Researcher: The target is the sugar fermentation stimulation protein homolog from Thermoplasma volcanium. Its site spans loops, strands and helices, and the binder is a 92-residue helical miniprotein.

Target sequence: MEFTDLLPCTVVERVNRFLVNVKLNDKIVEAHLHDPGRLKEIIYTGNKVLVRRKSGKKTGYRITFGLREDQYILIDSGLHSQIASHFVSQECKPEVKIDDRRLDFACNDIFIEVKGCTLSIDGVAIFPDAPTLRGYEHLRLLERLAQEGKGAYVLFLIFSDATSFRPNSETDPRFSDEFYKALKNGVKFSFKRFSFDGKYLKYSGDILTFDGDDKS

Starting binder: MSEKEEIEETAKKLVEALKEGNSKKIAYLMSDIIYDILDGALSEEYIELYKEIVAELVKAYEKEVEKVLEEFSPELAELFKKVVEEVKKEKQ

Backbone model:
């Protein structure tokens, strides 16, 4: 995925989950954040972010990347389905409603939810960065679908160079417990890594083993 | 920061935005409150407080809040519509 319209900014103040004041050149402007994570290691006063101008607006900026150490990390959940679409069959329908939930893709009795993962500690990708009732409920739905004999899949997009994965039991024990229950009951997990080189967000390989799948 | 301190800070920011008449900032702060009701891990006492705040303000900012939530997650926007319907029934 190519990015040609990124504007460098400095974080001034995080107003809330959705709104961040940033310094663009010599002006303070409002930028919108579309990632529900706490992002404490990225969204803090003085750190660098890359924003895009919102399409069709006179003013408005969308935070797309944030600097963590020496790497820009994607922090825009609105791009997750587009990124994931490169790894699912062209026959899959996006944004499929089931009961009172919405899953990211469905095709041929296969159902796929996409989750972005930005948090990484000591080479371990960790999800979620903030509690997510919907993430828990998506796992419950996928588990039910697996038990009905359907394909049930979570695709994690890992925006780091992590080599392993675990659910975040400290931040969201409910999601963590359900992750292992879903795994036991037939939900399949895939972990695809991505890196940003300043222009291209590139697929950089899979995490092939994770906690609970590697019993050896 | 404690859960109580975060809630108090959010409430202070919302009051300031209301005094300024900054409807865009109000919509973003309300969207954050609604997110915590729908997808967060707040204790029940603070969820009820947040629901009361939404009930007071949602009519004035419903459309802007829905737009913020829809850009973030269409599923959250659909869940928000159900919350608004429930709030409107209770106020009749």
């Amino acid at each position: 995925m190519e990015f040609t319209d990124l504007l460098p900014c400095t974080v001034v103040e995080r107003v809330n989950r959705f709104l961040v004041n940033v310094k663009l050149n010599d002006k303070i402007v409002e930028a919108h954040l579309h990632d529900p994570g706490r992002l404490k290691e990225i969204i803090y006063t003085g750190n660098k972010v890359l924003v895009r101008r919102k399409s069709g607006k006179k003013t408005g900026y969308r935070i797309t990347f944030g600097l963590r150490e020496d790497q820009y990390i994607l922090i825009d959940s609105g791009l997750h389905s587009q990124i994931a679409s490169h790894f699912v069959s062209q026959e899959c329908k996006p944004e499929v409603k089931i009961d009172d939930r919405r899953l990211d893709f469905a095709c041929n009795d296969i159902f796929i939810e996409v989750k972005g993962c930005t948090l990484s500690i000591d080479g371990v990708a960790i999800f979620p960065d903030a509690p997510t009732l919907r993430g828990y409920e998506h796992l419950r739905l996928l588990e039910r679908l697996a038990q009905e004999g359907k394909g049930a899949y979570v695709l994690f997009l890992i925006f780091s160079d992590a080599t392993s994965f675990r659910p975040n039991s400290e931040t969201d024990p409910r999601f963590s417990d359900e992750f292992y229950k879903a795994l036991k009951n037939g939900v399949k997990f895939s972990f695809k890594r991505f890196s940003f080189d300043g222009k291209y967000l590139k697929y950089s390989g899979d995490i092939l083993t994770f906690d609970g799948d590697d019993k050896s | 920061m404690s859960e109580k301190e975060e809630i108090e800070e959010t409430a202070k920011k919302l009051v300031e935005a209301l005094k300024e008449g900054n409807s865009k900032k109000i919509a973003y702060l309300m969207s954050d409150i609604i997110y915590d009701i729908l997808d967060g891990a707040l204790s029940e006492e603070y969820i009820e407080l947040y629901k009361e705040i939404v009930a007071e303000l949602v009519k004035a900012y419903e459309k802007e809040v829905e737009k913020v939530l829809e850009e973030f997650s269409p599923e959250l926007a659909e869940l928000f519509k159900k919350v608004v319907e429930e709030v409107k029934k209770e106020k009749q």

Modeller: All structures and outcomes here are computed, and none has been confirmed by experiment. Each candidate is compared with its parent, the best design so far.

Researcher: What do the binder changes S31Y and V68L do?

Modeller: They are expected to reduce affinity sharply. In the parent, S31 in helix 2 and V68 in helix 3 both rest against target F18. Larger side chains may crowd it, but the candidate has no reliable pose to show that.

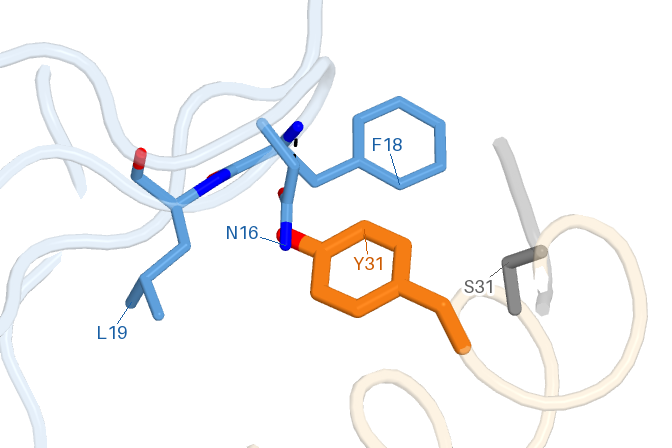
S31Y near target N16, F18 and L19, with the old side chain gray, the new one orange and target residues blue. Here and below, any dashes link polar atoms that lie close in one sampled model; the discussion ignores those that don't recur across predictions.

Researcher: And S31W with D32L?

Modeller: A large drop in affinity is expected, and the binder cannot be placed with confidence. Leucine cannot keep D32's salt bridge to target R17, and tryptophan may be too bulky beside target F18.

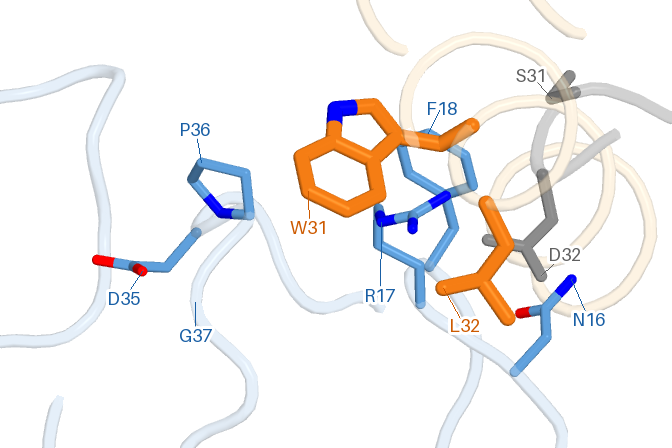
S31W and D32L laid onto the parent's pose, near target N16, R17 and F18.

Researcher: What about E3Y, D39E and L69F?

Modeller: These are expected to enhance affinity, and all carry forward. In helix 1, previously unengaged position 3 now hydrogen-bonds to target R17 and lies against target R38, A130 and P131. E39 keeps aspartate's bonds to target T132, L133 and R134, while F69 packs against target F18, which leucine only grazed. No single change can take the credit.

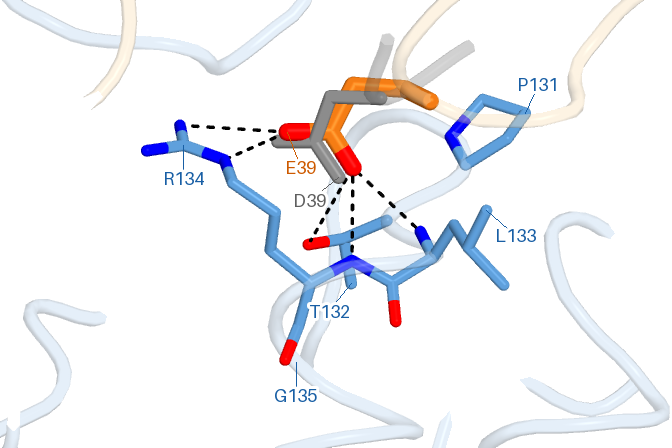
D39E beside target T132, L133 and R134.

Researcher: How do Y3F and V68L fare?

Modeller: Affinity is expected to fall. Lacking the hydroxyl, F3 loses the hydrogen bond to target R17, and L68 loses valine's contact with target F18 despite being larger.

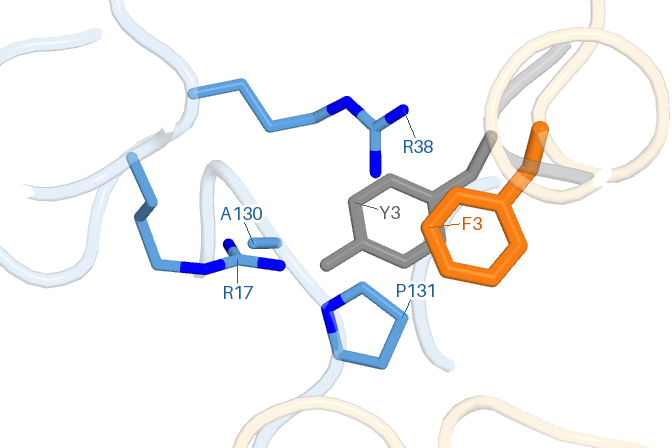
Y3F among target R17, R38, A130 and P131.

Researcher: Suppose the changes are E6D, A41L and F69L.

Modeller: That combination is expected to reduce affinity. D6 still pairs with target R38 and loop residue L41 still meets target P131, but L69 lets go of target F18. That may matter, as may lost hydrogen bonds to target R17 and T132.

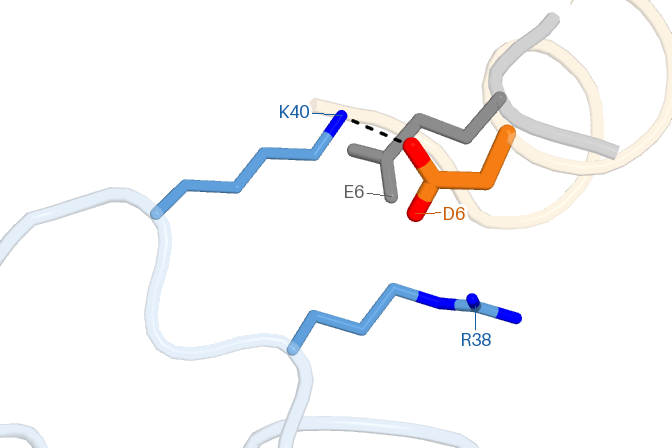
E6D beside target R38 and K40.

Researcher: What happens with Y3L and F72D?

Modeller: Weaker binding is predicted. In helix 3, F72 nestled against target F18 and loop residues L33 to P36. Aspartate gives up that packing and brings a like charge near target E30. L3 has no lasting contact, and the pose shifts.

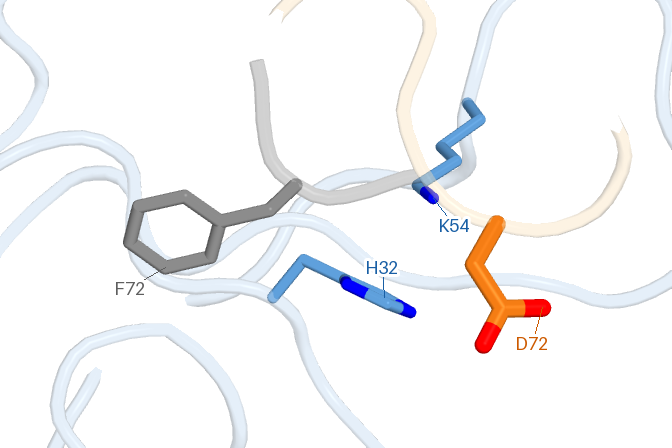
F72D near target H32 and K54, with the parent laid onto the new pose.

Researcher: And S2Y, K24H and G40V?

Modeller: Together they are expected to reduce affinity. Y2 gains packing against target R38, but H24 trades a salt bridge with target E30 for a hydrogen bond, plausibly a weaker link. Loop position 40 only skims the target either way, while neighbouring A41 loses target P131.

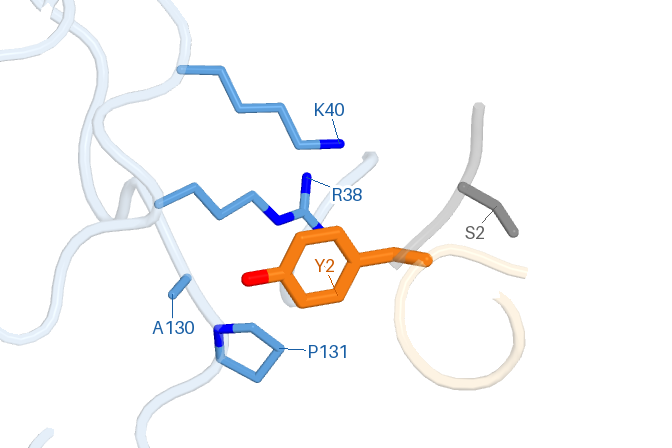
S2Y near target R38, K40, A130 and P131.

Researcher: What does F69L do alongside E78F?

Modeller: The pair is expected to reduce affinity greatly, leaving no dependable pose. It removes a ring from beside target F18 and the helix 4 charge that paired with target R102. Either loss could be responsible.

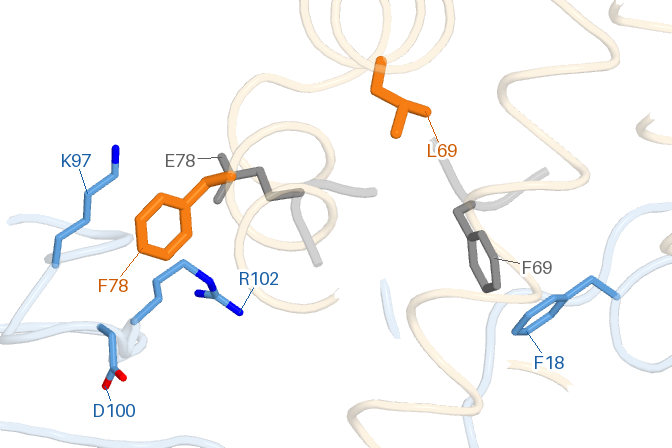
E78F and F69L with target F18, K97, D100 and R102.

Researcher: How about E6Q and L76F?

Modeller: Predicted affinity is essentially unchanged, so the parent stays. Neutral Q6 loses the salt bridge to target R38 but still touches target K40, and F76 leans on target R134 as leucine did. That bridge may be dispensable.

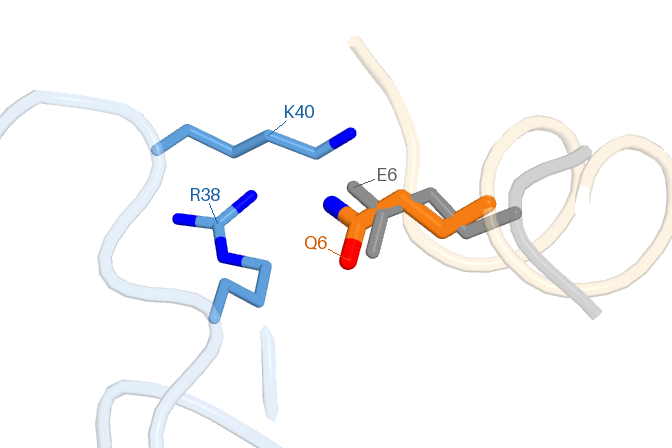
E6Q beside target R38 and K40.

Researcher: What comes of Y28S and D32Q, both in helix 2?

Modeller: Lower affinity is expected. Serine hydrogen-bonds to target N16 but cannot cover target F18, L19 and H32 as tyrosine's ring did. Q32 bonds to the backbone of target R17, without aspartate's salt bridge.

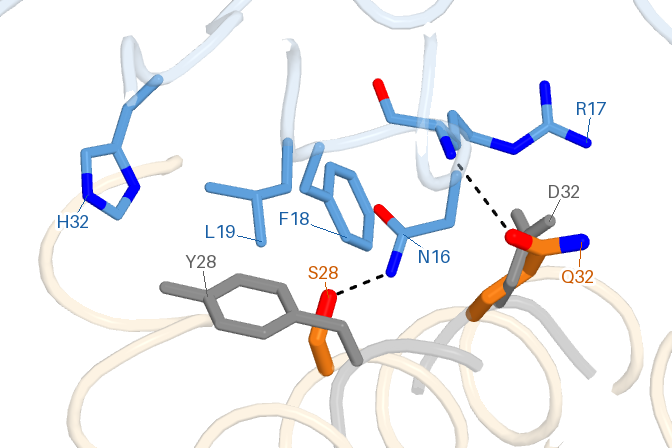
Y28S and D32Q with target N16, R17, F18, L19 and H32.

Researcher: And Y35F with L76Y?

Modeller: This candidate is expected to enhance affinity and becomes the parent. In helix 2, F35 keeps target R17 and F18 and adds target P36, a nonpolar partner for its ring. In helix 4, Y76 adds a hydrogen bond to the existing packing against target R134. Either or both may help.

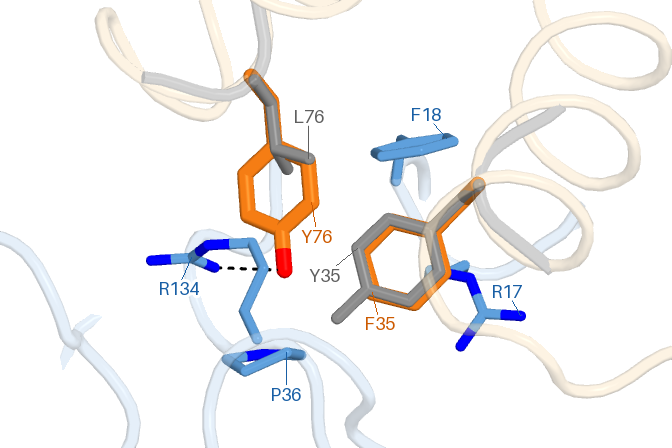
Y35F and L76Y with target R17, F18, P36 and R134.

Researcher: What about Y3F, A41I and E75D?

Modeller: They are expected to reduce affinity. F3 loses its hydrogen bond to target R17, while I41 keeps alanine's contact with target P131. The shorter D75 bridges to target R102 and R134 but nears the like charge of target E95, and binder E39 loses its salt bridge. Those costs may outweigh the gains.

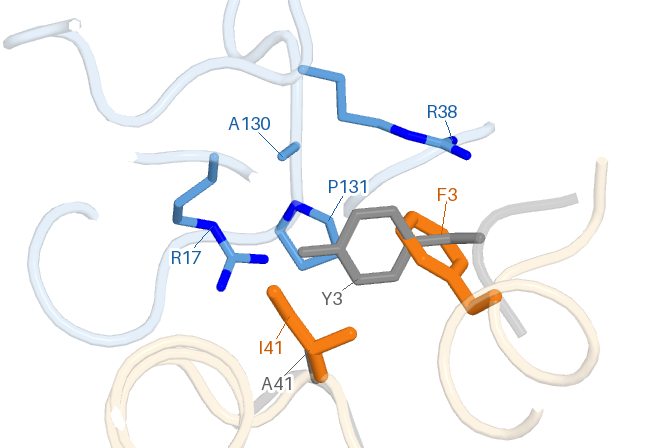
Y3F and A41I near target R17, R38, A130 and P131.

Researcher: How do E39D and F72R compare with the parent?

Modeller: Much weaker binding is predicted. D39 loses the whole network with target T132 to R134, bonding through its backbone to target R174 instead. R72 still meets target F18 and H34 but leaves target D35 and P36. Aspartate held that network in the starting design, so shortness alone is an unlikely explanation.

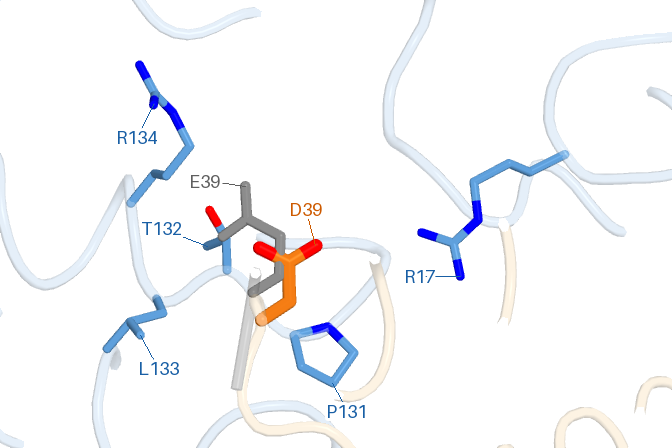
E39D near target T132, L133 and R134.

Researcher: Suppose helix 2 takes S31Q, F35P and L38N.

Modeller: Affinity is expected to drop steeply, with no trustworthy pose. S31 touched target F18, and L38 only brushed target L133. Proline removes the aromatic ring that met target R17, F18 and P36 and may distort the helix, though its effect is not isolated.

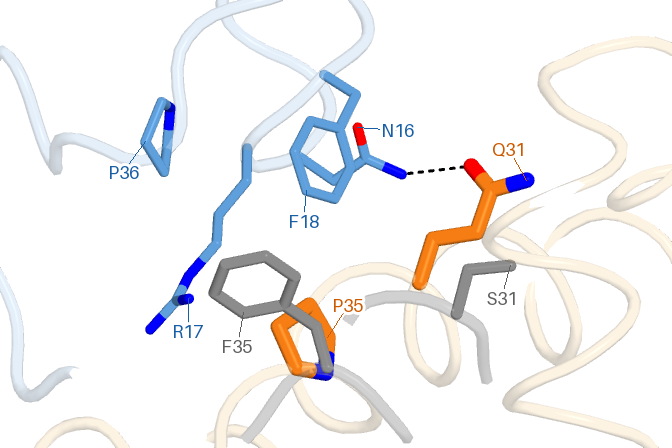
F35P and S31Q near target N16, R17, F18 and P36.

Researcher: And Y28V with V83R?

Modeller: Those are expected to reduce affinity. V28 keeps the backbone hydrogen bond to target N16 but, like serine, loses target F18, L19 and H32. Position 83 in helix 4 has no steady contact before or after, so the missing ring is the likelier cause.

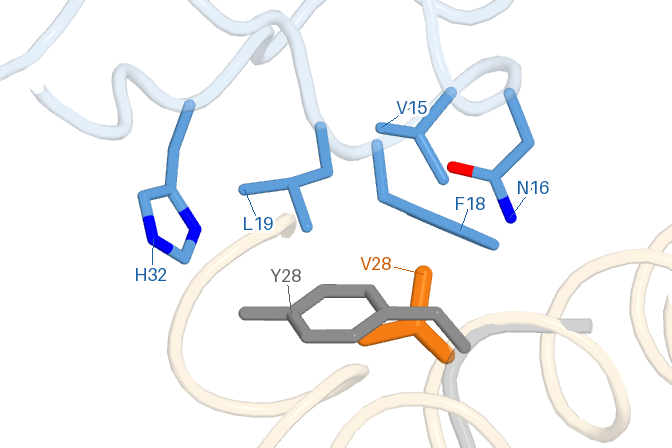
Y28V beside target N16, F18, L19 and H32.

Researcher: What do Y3E and D32E do?

Modeller: They are expected to enhance affinity, and both are kept. The longer E32 lies against target R17 and F18 and retains the hydrogen bond to that arginine's backbone, though the salt bridge goes. E3 abandons tyrosine's contacts, and binder E6 loses its salt bridges. The new packing may help, but the contacts do not fully explain the gain.

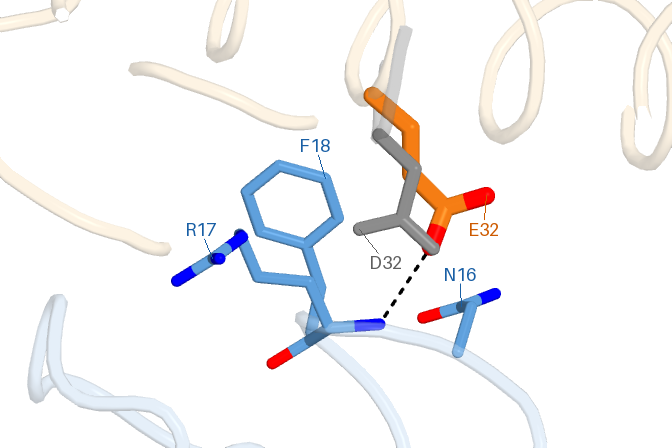
D32E beside target N16, R17 and F18.

Researcher: Which design is best overall?

Modeller: That last candidate, which has a confidently modelled interface and is expected to bind far more strongly than the start. It carries D32E, Y35F, D39E, L69F and L76Y, with position 3 back at glutamate.

Final binder: MSEKEEIEETAKKLVEALKEGNSKKIAYLMSEIIFDILEGALSEEYIELYKEIVAELVKAYEKEVEKVFEEFSPEYAELFKKVVEEVKKEKQ

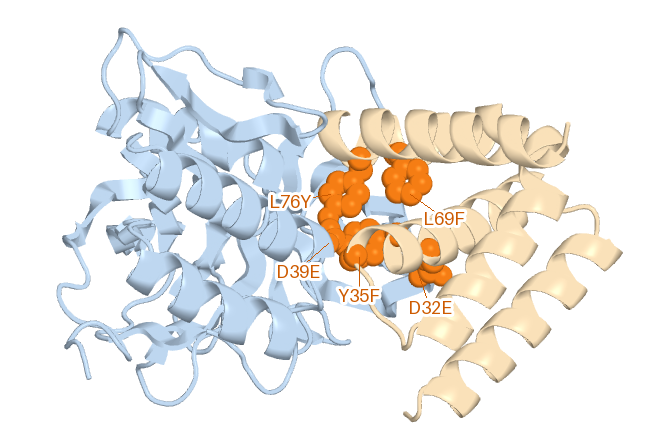
The final complex, with the target pale blue, the binder pale orange and side chains that differ from the start as orange spheres.

Researcher: So what does this target want from a binder?

Modeller: The predictions favor aromatic rings at binder positions 28, 35, 69 and 72, covering the patch around target F18 and P36, with small S31 and V68 alongside. They favor glutamate at 32 against target R17, and at 39 for target T132 to R134, with binder E75 and Y76 also engaging target R134. Complementary charges complete the interface: binder K24 with target E30, binder E71 with target K54, and binder E78 with target K97 and R102. Helix 1 contacts appear optional.

Since changes always came in groups, the cautions are inferences. The predictions favor avoiding bulk at 31, proline within helix 2, a charge at 72, and loss of the rings at 28 and 69 or the acids at 32 and 78.